# Nanobody variants against a Cupriavidus surface protein

The target was an RT0821/Lpp0805 family surface protein from Cupriavidus.

Target sequence: MTSRNLLTALALCATLSGVTTPVDAYFEHPLSGTVIGSMNKTEKDELLRAVNGVLDDGADRTAVPWSYPATGSRTEIKGKLTPIKSTTDQGQSCRQLNIRLQRAQKSGNWTGWFCKQSDGRWLSRKVPN

Starting nanobody, numbered sequentially along the chain: EVQLVESGGGLVQPGGSLRLSCAASGFTVSDYDMAWFRQAPGKEREGVSGISSFFGSTYYADSVKGRFTISSDNAKNTVYLQMNSLRPEDTAVYYCARSDYFSPEGFFSSPFDYWGKGTLVTVSS

Here is the predicted structure of the unmutated complex.
């Protein structure tokens, strides 16, 4: 599956826990239940596919709607993915992305930087202003 | 062409009610975050209420909670602000505005890209 590297970048811990932070930990408020924490693998895979598409091809300041339909007892997930800024840092293409999600009574709204690696993957890291 | 046209302003006594309308054209209201702002003479423009129809969420400034209600009619592509229990300090020009994303710093800190010309509300005896 071509999206497995995106799962590692967004849903799973990086191998360097002290230096690189898993993308989902960056996007969640530490004191409350989270939309991403409620998602199963299929739901996360589809979100990661949408995030990667927006990072690759989305225009800055243009919101891209995303959703995952209700299935059985699992409620619908709604989201908007908006690139904010694009820059070059340490020779990498980097983009600031706003991710807004809602599922039932849970919501999340995060902004973070992603930089494209030499292998084409987008990974979260800090970008100096 | 994106347009936002406010209507429903006027002169009303304290304690009265008004309903403002924001008719949108050139885009679908339910695809965006919509807000009402107001500006009183000599004051900075301030957020009043907002609606994110995509998420089904509404937002209110503390000064209007319980008195104002925002809603949308997607079939008419129109956002409404029902204003009850009006006070003299509600006197202002009211503006409708659109944003394509909600800022994490707060709904009213979002980058609103289109604004109506406003409708005047005067609350006076």
């Amino acid at each position: 599956m071509t999206s497995r590297n995106l799962l590692t970048a967004l849903a799973l811990c990086a191998t360097l826990s002290g230096v690189t932070t898993p993308v989902d930990a960056y996007f969640e408020h530490p004191l409350s239940g989270t939309v991403i924490g409620s998602m199963n693998k299929t739901e996360k895979d589809e979100l990661l596919r949408a995030v990667n598409g927006v990072l690759d091809d989305g225009a800055d300041r243009t919101a891209v709607p995303w959703s995952y339909p209700a299935t059985g007892s699992r409620t619908e997930i709604k989201g908007k993915l908006t690139p904010i800024k694009s820059t070059t840092d340490q020779g990498q293409s980097c983009r600031q992305l706003n991710i807004r999600l809602q599922r039932a009574q849970k919501s999340g709204n995060w902004t973070g930087w992603f930089c494209k690696q030499s292998d084409g993957r987008w990974l979260s890291r800090k970008v100096p202003n | 062409e994106v347009q936002l046209v406010e209507s429903g302003g006027g002169l009303v006594q304290p304690g009265g009610s008004l309903r403002l309308s924001c008719a949108a054209s050139g885009f679908t209201v339910s695809d965006y975050d919509m807000a009402w702002f107001r500006q009183a003479p000599g004051k900075e423009r301030e957020g009043v209420s907002g609606i994110s129809s995509f998420f089904g969420s509404t937002y209110y400034a503390d000064s209007v909670k319980g008195r104002f209600t925002i809603s949308s009619d997607n079939a008419k592509n129109t956002v409404y602000l029902q204003m009850n229990s009006l006070r003299p300090e509600d006197t202002a020009v009211y503006y409708c505005a659109r944003s394509d994303y909600f800022s994490p710093e707060g709904f009213f800190s979002s980058p609103f890209d289109y604004w109506g010309k406003g409708t005047l509300v005067t609350v006076s005896s």

Every structure and binding effect described here is a computational prediction, not a measurement.

## CDR2 and CDR3 on the target's strands

The first mutation was F55→Y in the binder's CDR2, where the phenylalanine lay against target K78, G79, K80, R100 and Q102. If this mutation were made, binding would probably be compromised. The variant could not be placed reliably, perhaps because the added hydroxyl fitted poorly among the lysine and arginine side chains.

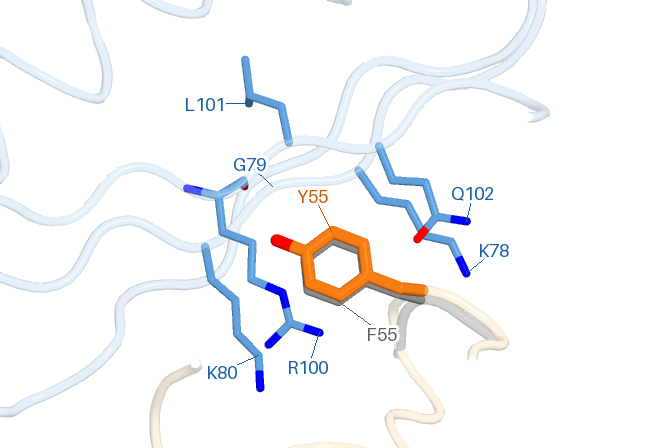
F55→Y overlaid on the earlier pose near target K78, K80, R100 and Q102, with the old side chain gray, the new one orange and target residues blue. In every panel, a dashed line is a polar contact in that particular model; some don't hold up in repeat predictions, and the text doesn't count them.

Y101→W/F102→V/E105→D changed CDR3. Binder Y101 rested on target T82, I84 and N98, binder F102 lay on target R100 with a backbone hydrogen bond to target N109, and binder E105 had no lasting contact. Once these mutations were made, the predicted interaction was strengthened, and the variant became the incumbent. Each position kept its contacts. The broader tryptophan may have covered its partly nonpolar patch better, though no single mutation could be credited.

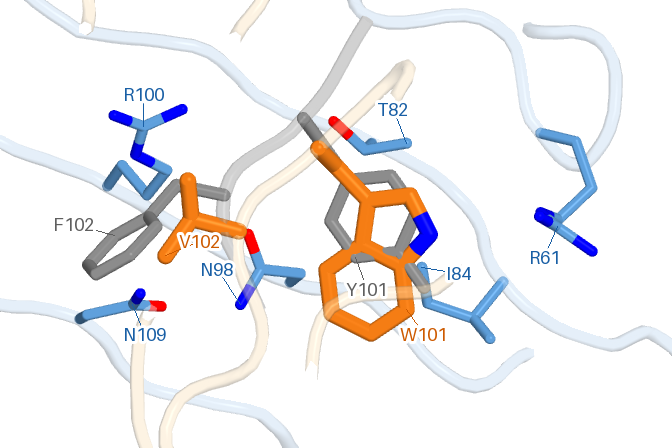
Y101→W and F102→V with target T82, I84, N98, R100 and N109.

## CDR2 and its neighbours

In S52→G/S57→R/Y59→R, binder S52 had hydrogen-bonded to target R100, while binder S57 and Y59 only grazed target Q102 and R100, respectively. For this variant, predicted binding strength shrank sharply. No dependable pose emerged. Glycine removed a hydroxyl, and the arginines brought positive charge toward an already basic surface, so either could have contributed.

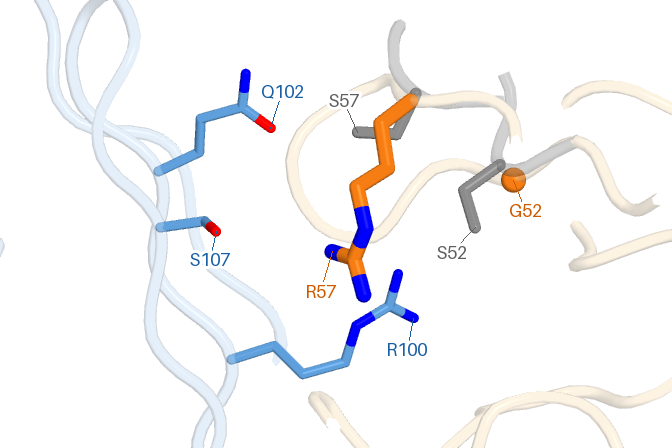
S57→R and S52→G on the earlier pose, with target R100, Q102 and S107.

D31→T/S52→T/S57→I altered the same two serines and binder D31 in CDR1, whose backbone hydrogen-bonded to target K80. With these mutations, binding would probably be severely compromised. The modelled placement was uncertain. Branched side chains may have crowded the serine sites, or the negative charge near target K80 may have been missed.

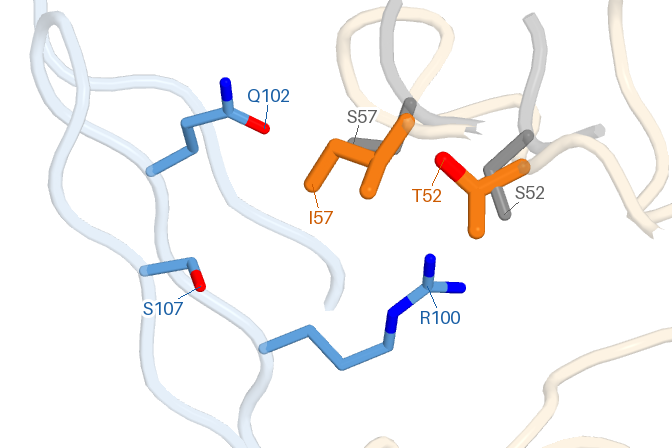
S57→I and S52→T on the earlier pose, with target R100, Q102 and S107.

F54→G removed a binder ring that sat on target P65, K78 and K80, at a position whose backbone hydrogen-bonded to target K78. Once it was gone, the predicted interaction was badly undermined, and no convincing complex formed. Glycine could in principle still make the backbone bond, which suggested that the ring's packing against proline and the lysines' hydrocarbon stems mattered.

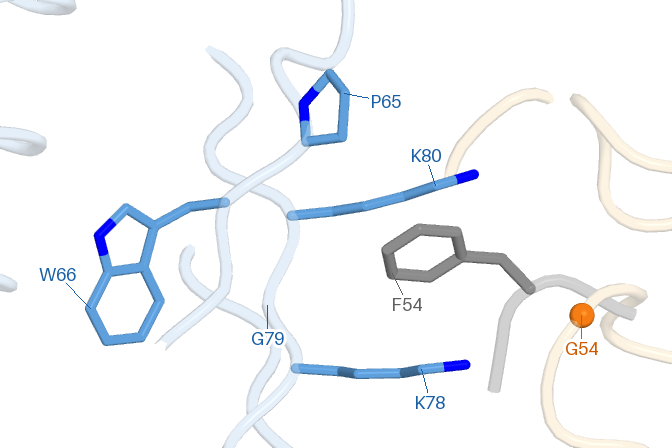
F54→G on the earlier pose, with target P65, W66, K78, G79 and K80.

F54→Q/F55→N/V102→N put amides in place of both CDR2 rings, which covered the target strand around G79, and of the binder valine on target R100. Predicted binding strength fell steeply for this variant, and its pose was unresolved. The likely cost was lost nonpolar packing, although the mutations could not be separated.

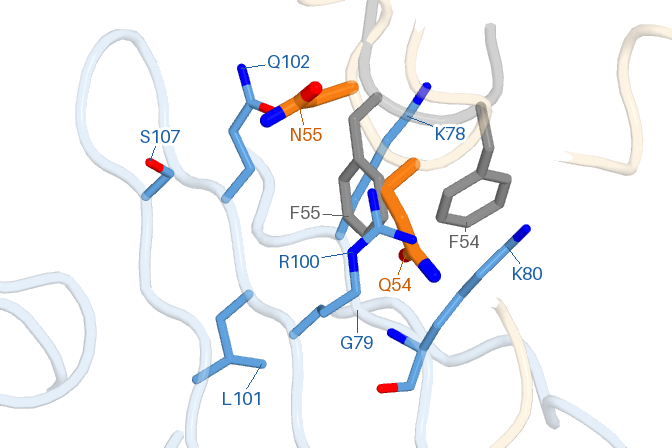
F54→Q and F55→N on the earlier pose, with target K78, G79, K80, R100 and Q102.

## CDR3 beside target N109

P104→L replaced the binder proline that lay against target N109 and W110. If it were made, binding would probably be much weaker. The model found no trustworthy pose. Proline is compact and restricts the backbone, so it may have held CDR3 in a shape that leucine could not maintain.

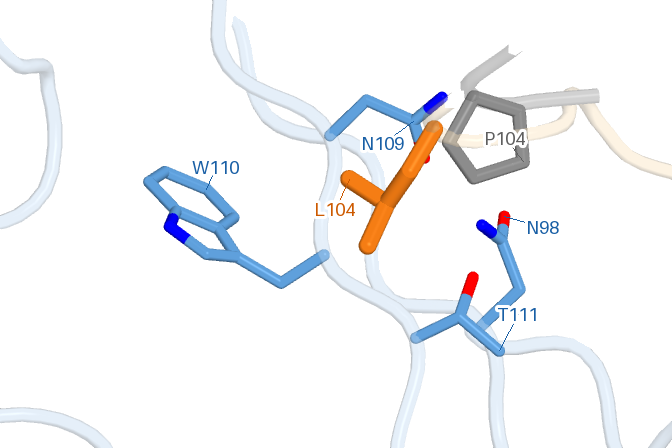
P104→L with target N98, N109, W110 and T111.

## CDR1 and the surface around target R100

D31→N/D33→G/W101→I changed binder D31, bonded through its backbone to target K80; binder D33, which formed a salt bridge with target R100; and the tryptophan on target T82, I84 and N98. Once these were made, the predicted interaction was greatly undermined. No reliable arrangement remained, plausibly because two negative charges and a broad ring disappeared together.

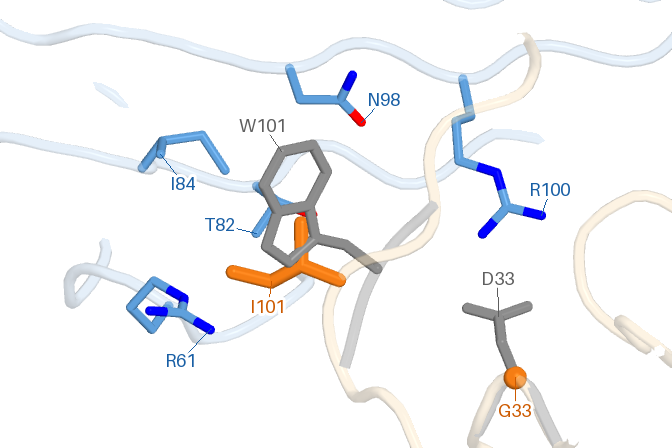
W101→I and D33→G on the earlier pose, with target T82, I84, N98 and R100.

D33→Y changed only the binder's salt-bridge partner for target R100. For this variant, predicted binding strength dropped heavily, and the pose was uncertain. Tyrosine can stack on arginine, but here it apparently could not stand in for a short, charged side chain.

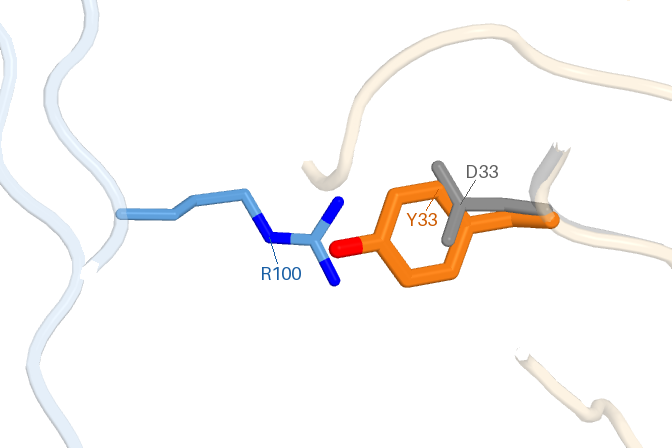
D33→Y on the earlier pose, with target R100.

D33→Q offered target R100 a neutral amide in place of the same aspartate. With it, binding would probably be severely compromised. Again the binder had no well-defined placement. Glutamine could still accept hydrogen bonds, so the result pointed to a need for aspartate's charge, its shorter reach, or both.

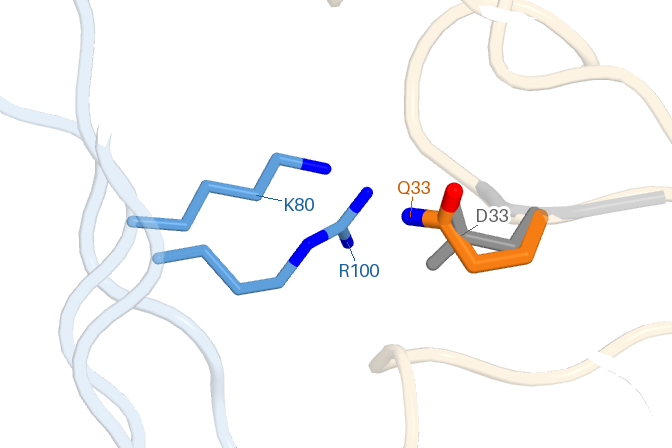
D33→Q on the earlier pose, with target K80 and R100.

## Binder position 55 and the surrounding loops

S52→G/F55→S/P111→K removed the binder hydroxyl bonded to target R100, the ring spanning target K78 to K80, R100 and Q102, and a CDR3 proline with no persistent contact. Once these were made, the predicted interaction was greatly weakened, and no credible pose was found. Serine could not cover the ring's footprint, though the other mutations might also have contributed.

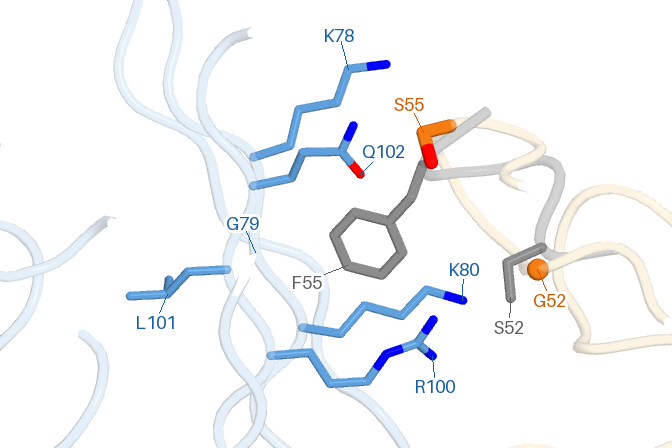
F55→S and S52→G on the earlier pose, with target K78, G79, K80, R100 and Q102.

D33→N/F55→Q/W101→Y changed the binder's salt bridge to target R100, its ring over target G79 and its tryptophan on target I84. For this variant, expected binding strength shrank drastically, with no settled pose. Tyrosine had been compatible with a modelled interface in the starting design, so the two amides were the likelier causes.

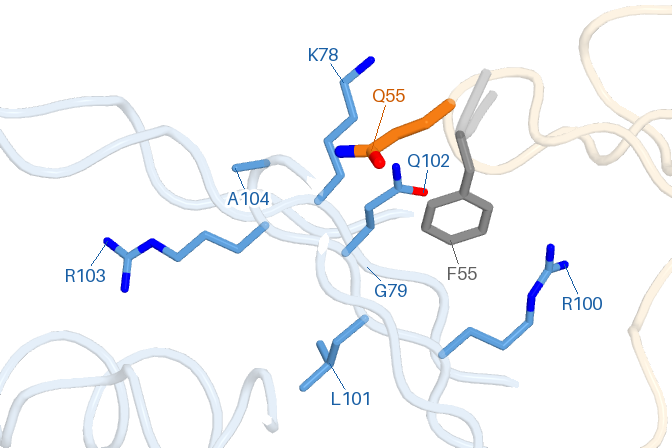
F55→Q on the earlier pose, with target K78, G79, R100 and Q102.

F55→W/P104→S/P111→V replaced the same CDR2 ring, the binder proline on target N109 and W110, and the noncontacting proline. If these were made, binding would probably suffer greatly. The complex could not be modelled with confidence. Tryptophan may have been too bulky, or losing the prolines may have loosened CDR3.

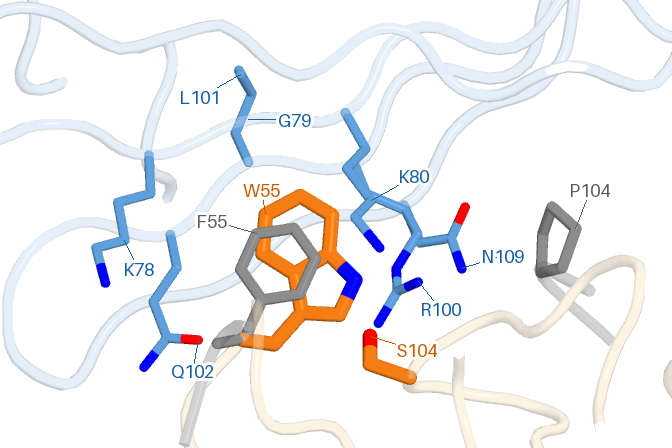
F55→W and P104→S on the earlier pose, with target K78, G79, K80, R100, Q102 and N109.

## Along CDR3

S110→G changed a binder serine that had no steady contact with the target. Once it was made, the predicted interaction was greatly strengthened, and this variant became the incumbent. The glycine made no lasting contact either, and the hydrogen bond from binder S52 to target R100 was lost. The contacts did not explain the gain, although glycine may have allowed a more favorable loop conformation.

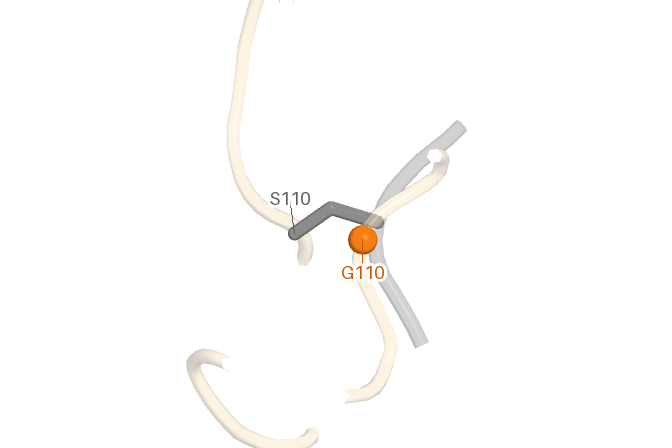
S110→G, with no target residue close enough to be drawn.

W101→F put a smaller ring at the binder position resting on target T82, I84 and N98. For this variant, predicted binding strength shrank. Phenylalanine touched the same residues, and binder D100 gained a salt bridge with target R61, but that did not compensate. Tryptophan's larger surface probably suited the patch better.

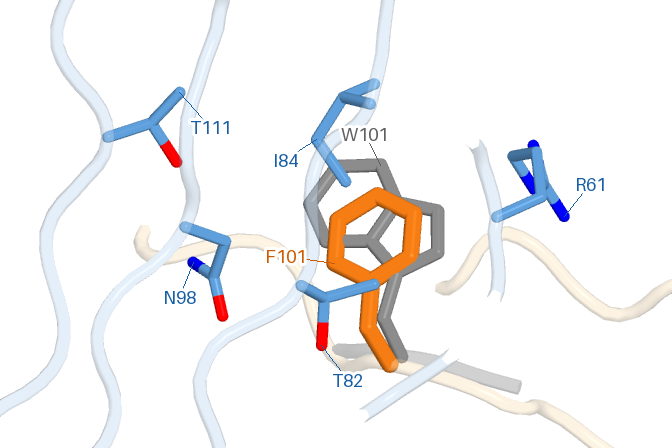
W101→F with target R61, T82, I84, N98 and T111.

## CDR1 and CDR2 at target K78 to K80

D31→L/F54→T/F55→S replaced the binder aspartate whose backbone bonded to target K80, along with both rings covering that strand and nearby target P65, R100 and Q102. With these mutations, binding would probably be far weaker. No reliable pose remained, consistent with the earlier losses of these rings, though the leucine's share was unknown.

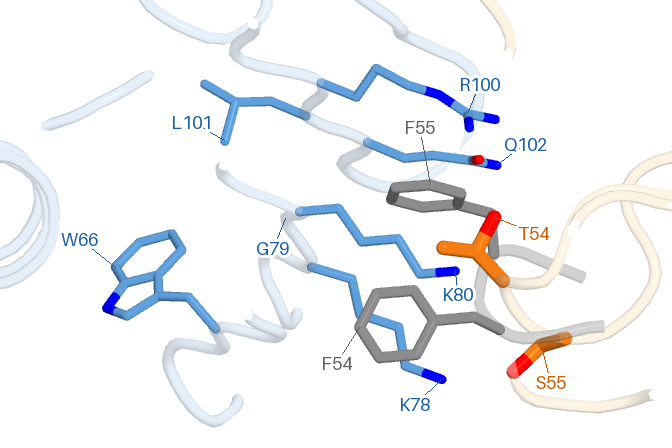
F54→T and F55→S on the earlier pose, with target K78, G79, K80, R100 and Q102.

## What the target wants from a binder

The best design carried Y101→W/F102→V/E105→D/S110→G. It was predicted to bind far better than the starting nanobody, with moderate confidence in the modelled interface.

Final sequence: EVQLVESGGGLVQPGGSLRLSCAASGFTVSDYDMAWFRQAPGKEREGVSGISSFFGSTYYADSVKGRFTISSDNAKNTVYLQMNSLRPEDTAVYYCARSDWVSPDGFFSGPFDYWGKGTLVTVSS

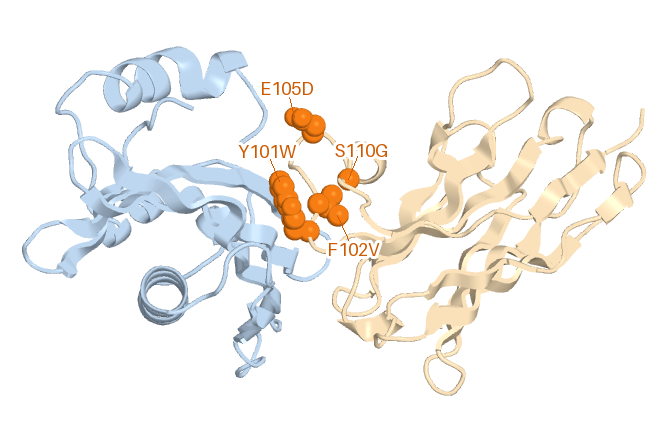
The whole final complex, with the target pale blue, the binder pale orange and side chains that differ from the start as orange spheres.

The predictions favored a binder that laid rings across the target's basic strand surface and paired an acid with target R100. On the binder, that meant aspartate at 33 and phenylalanines at 54 and 55, covering target P65, K78 to K80, R100 and Q102. In CDR3 they favored tryptophan at 101 on target T82, I84 and N98, proline at 104 against target N109 to T111, and glycine at 110, away from direct contact. Binder V102 was sufficient for packing on target R100.

Hydrogen bonds completed the modelled interface, linking the binder D31 backbone to target K80, the binder F54 backbone to target K78, binder S57 to target Q102, and the binder V102 and S103 backbones to target N109.

The predictions argued against neutralizing binder D33, replacing either CDR2 phenylalanine (even with tyrosine at 55), substituting binder P104 or shrinking binder W101. Positive or branched side chains around binder positions 52 to 59 also fared poorly, but were tested only in combinations.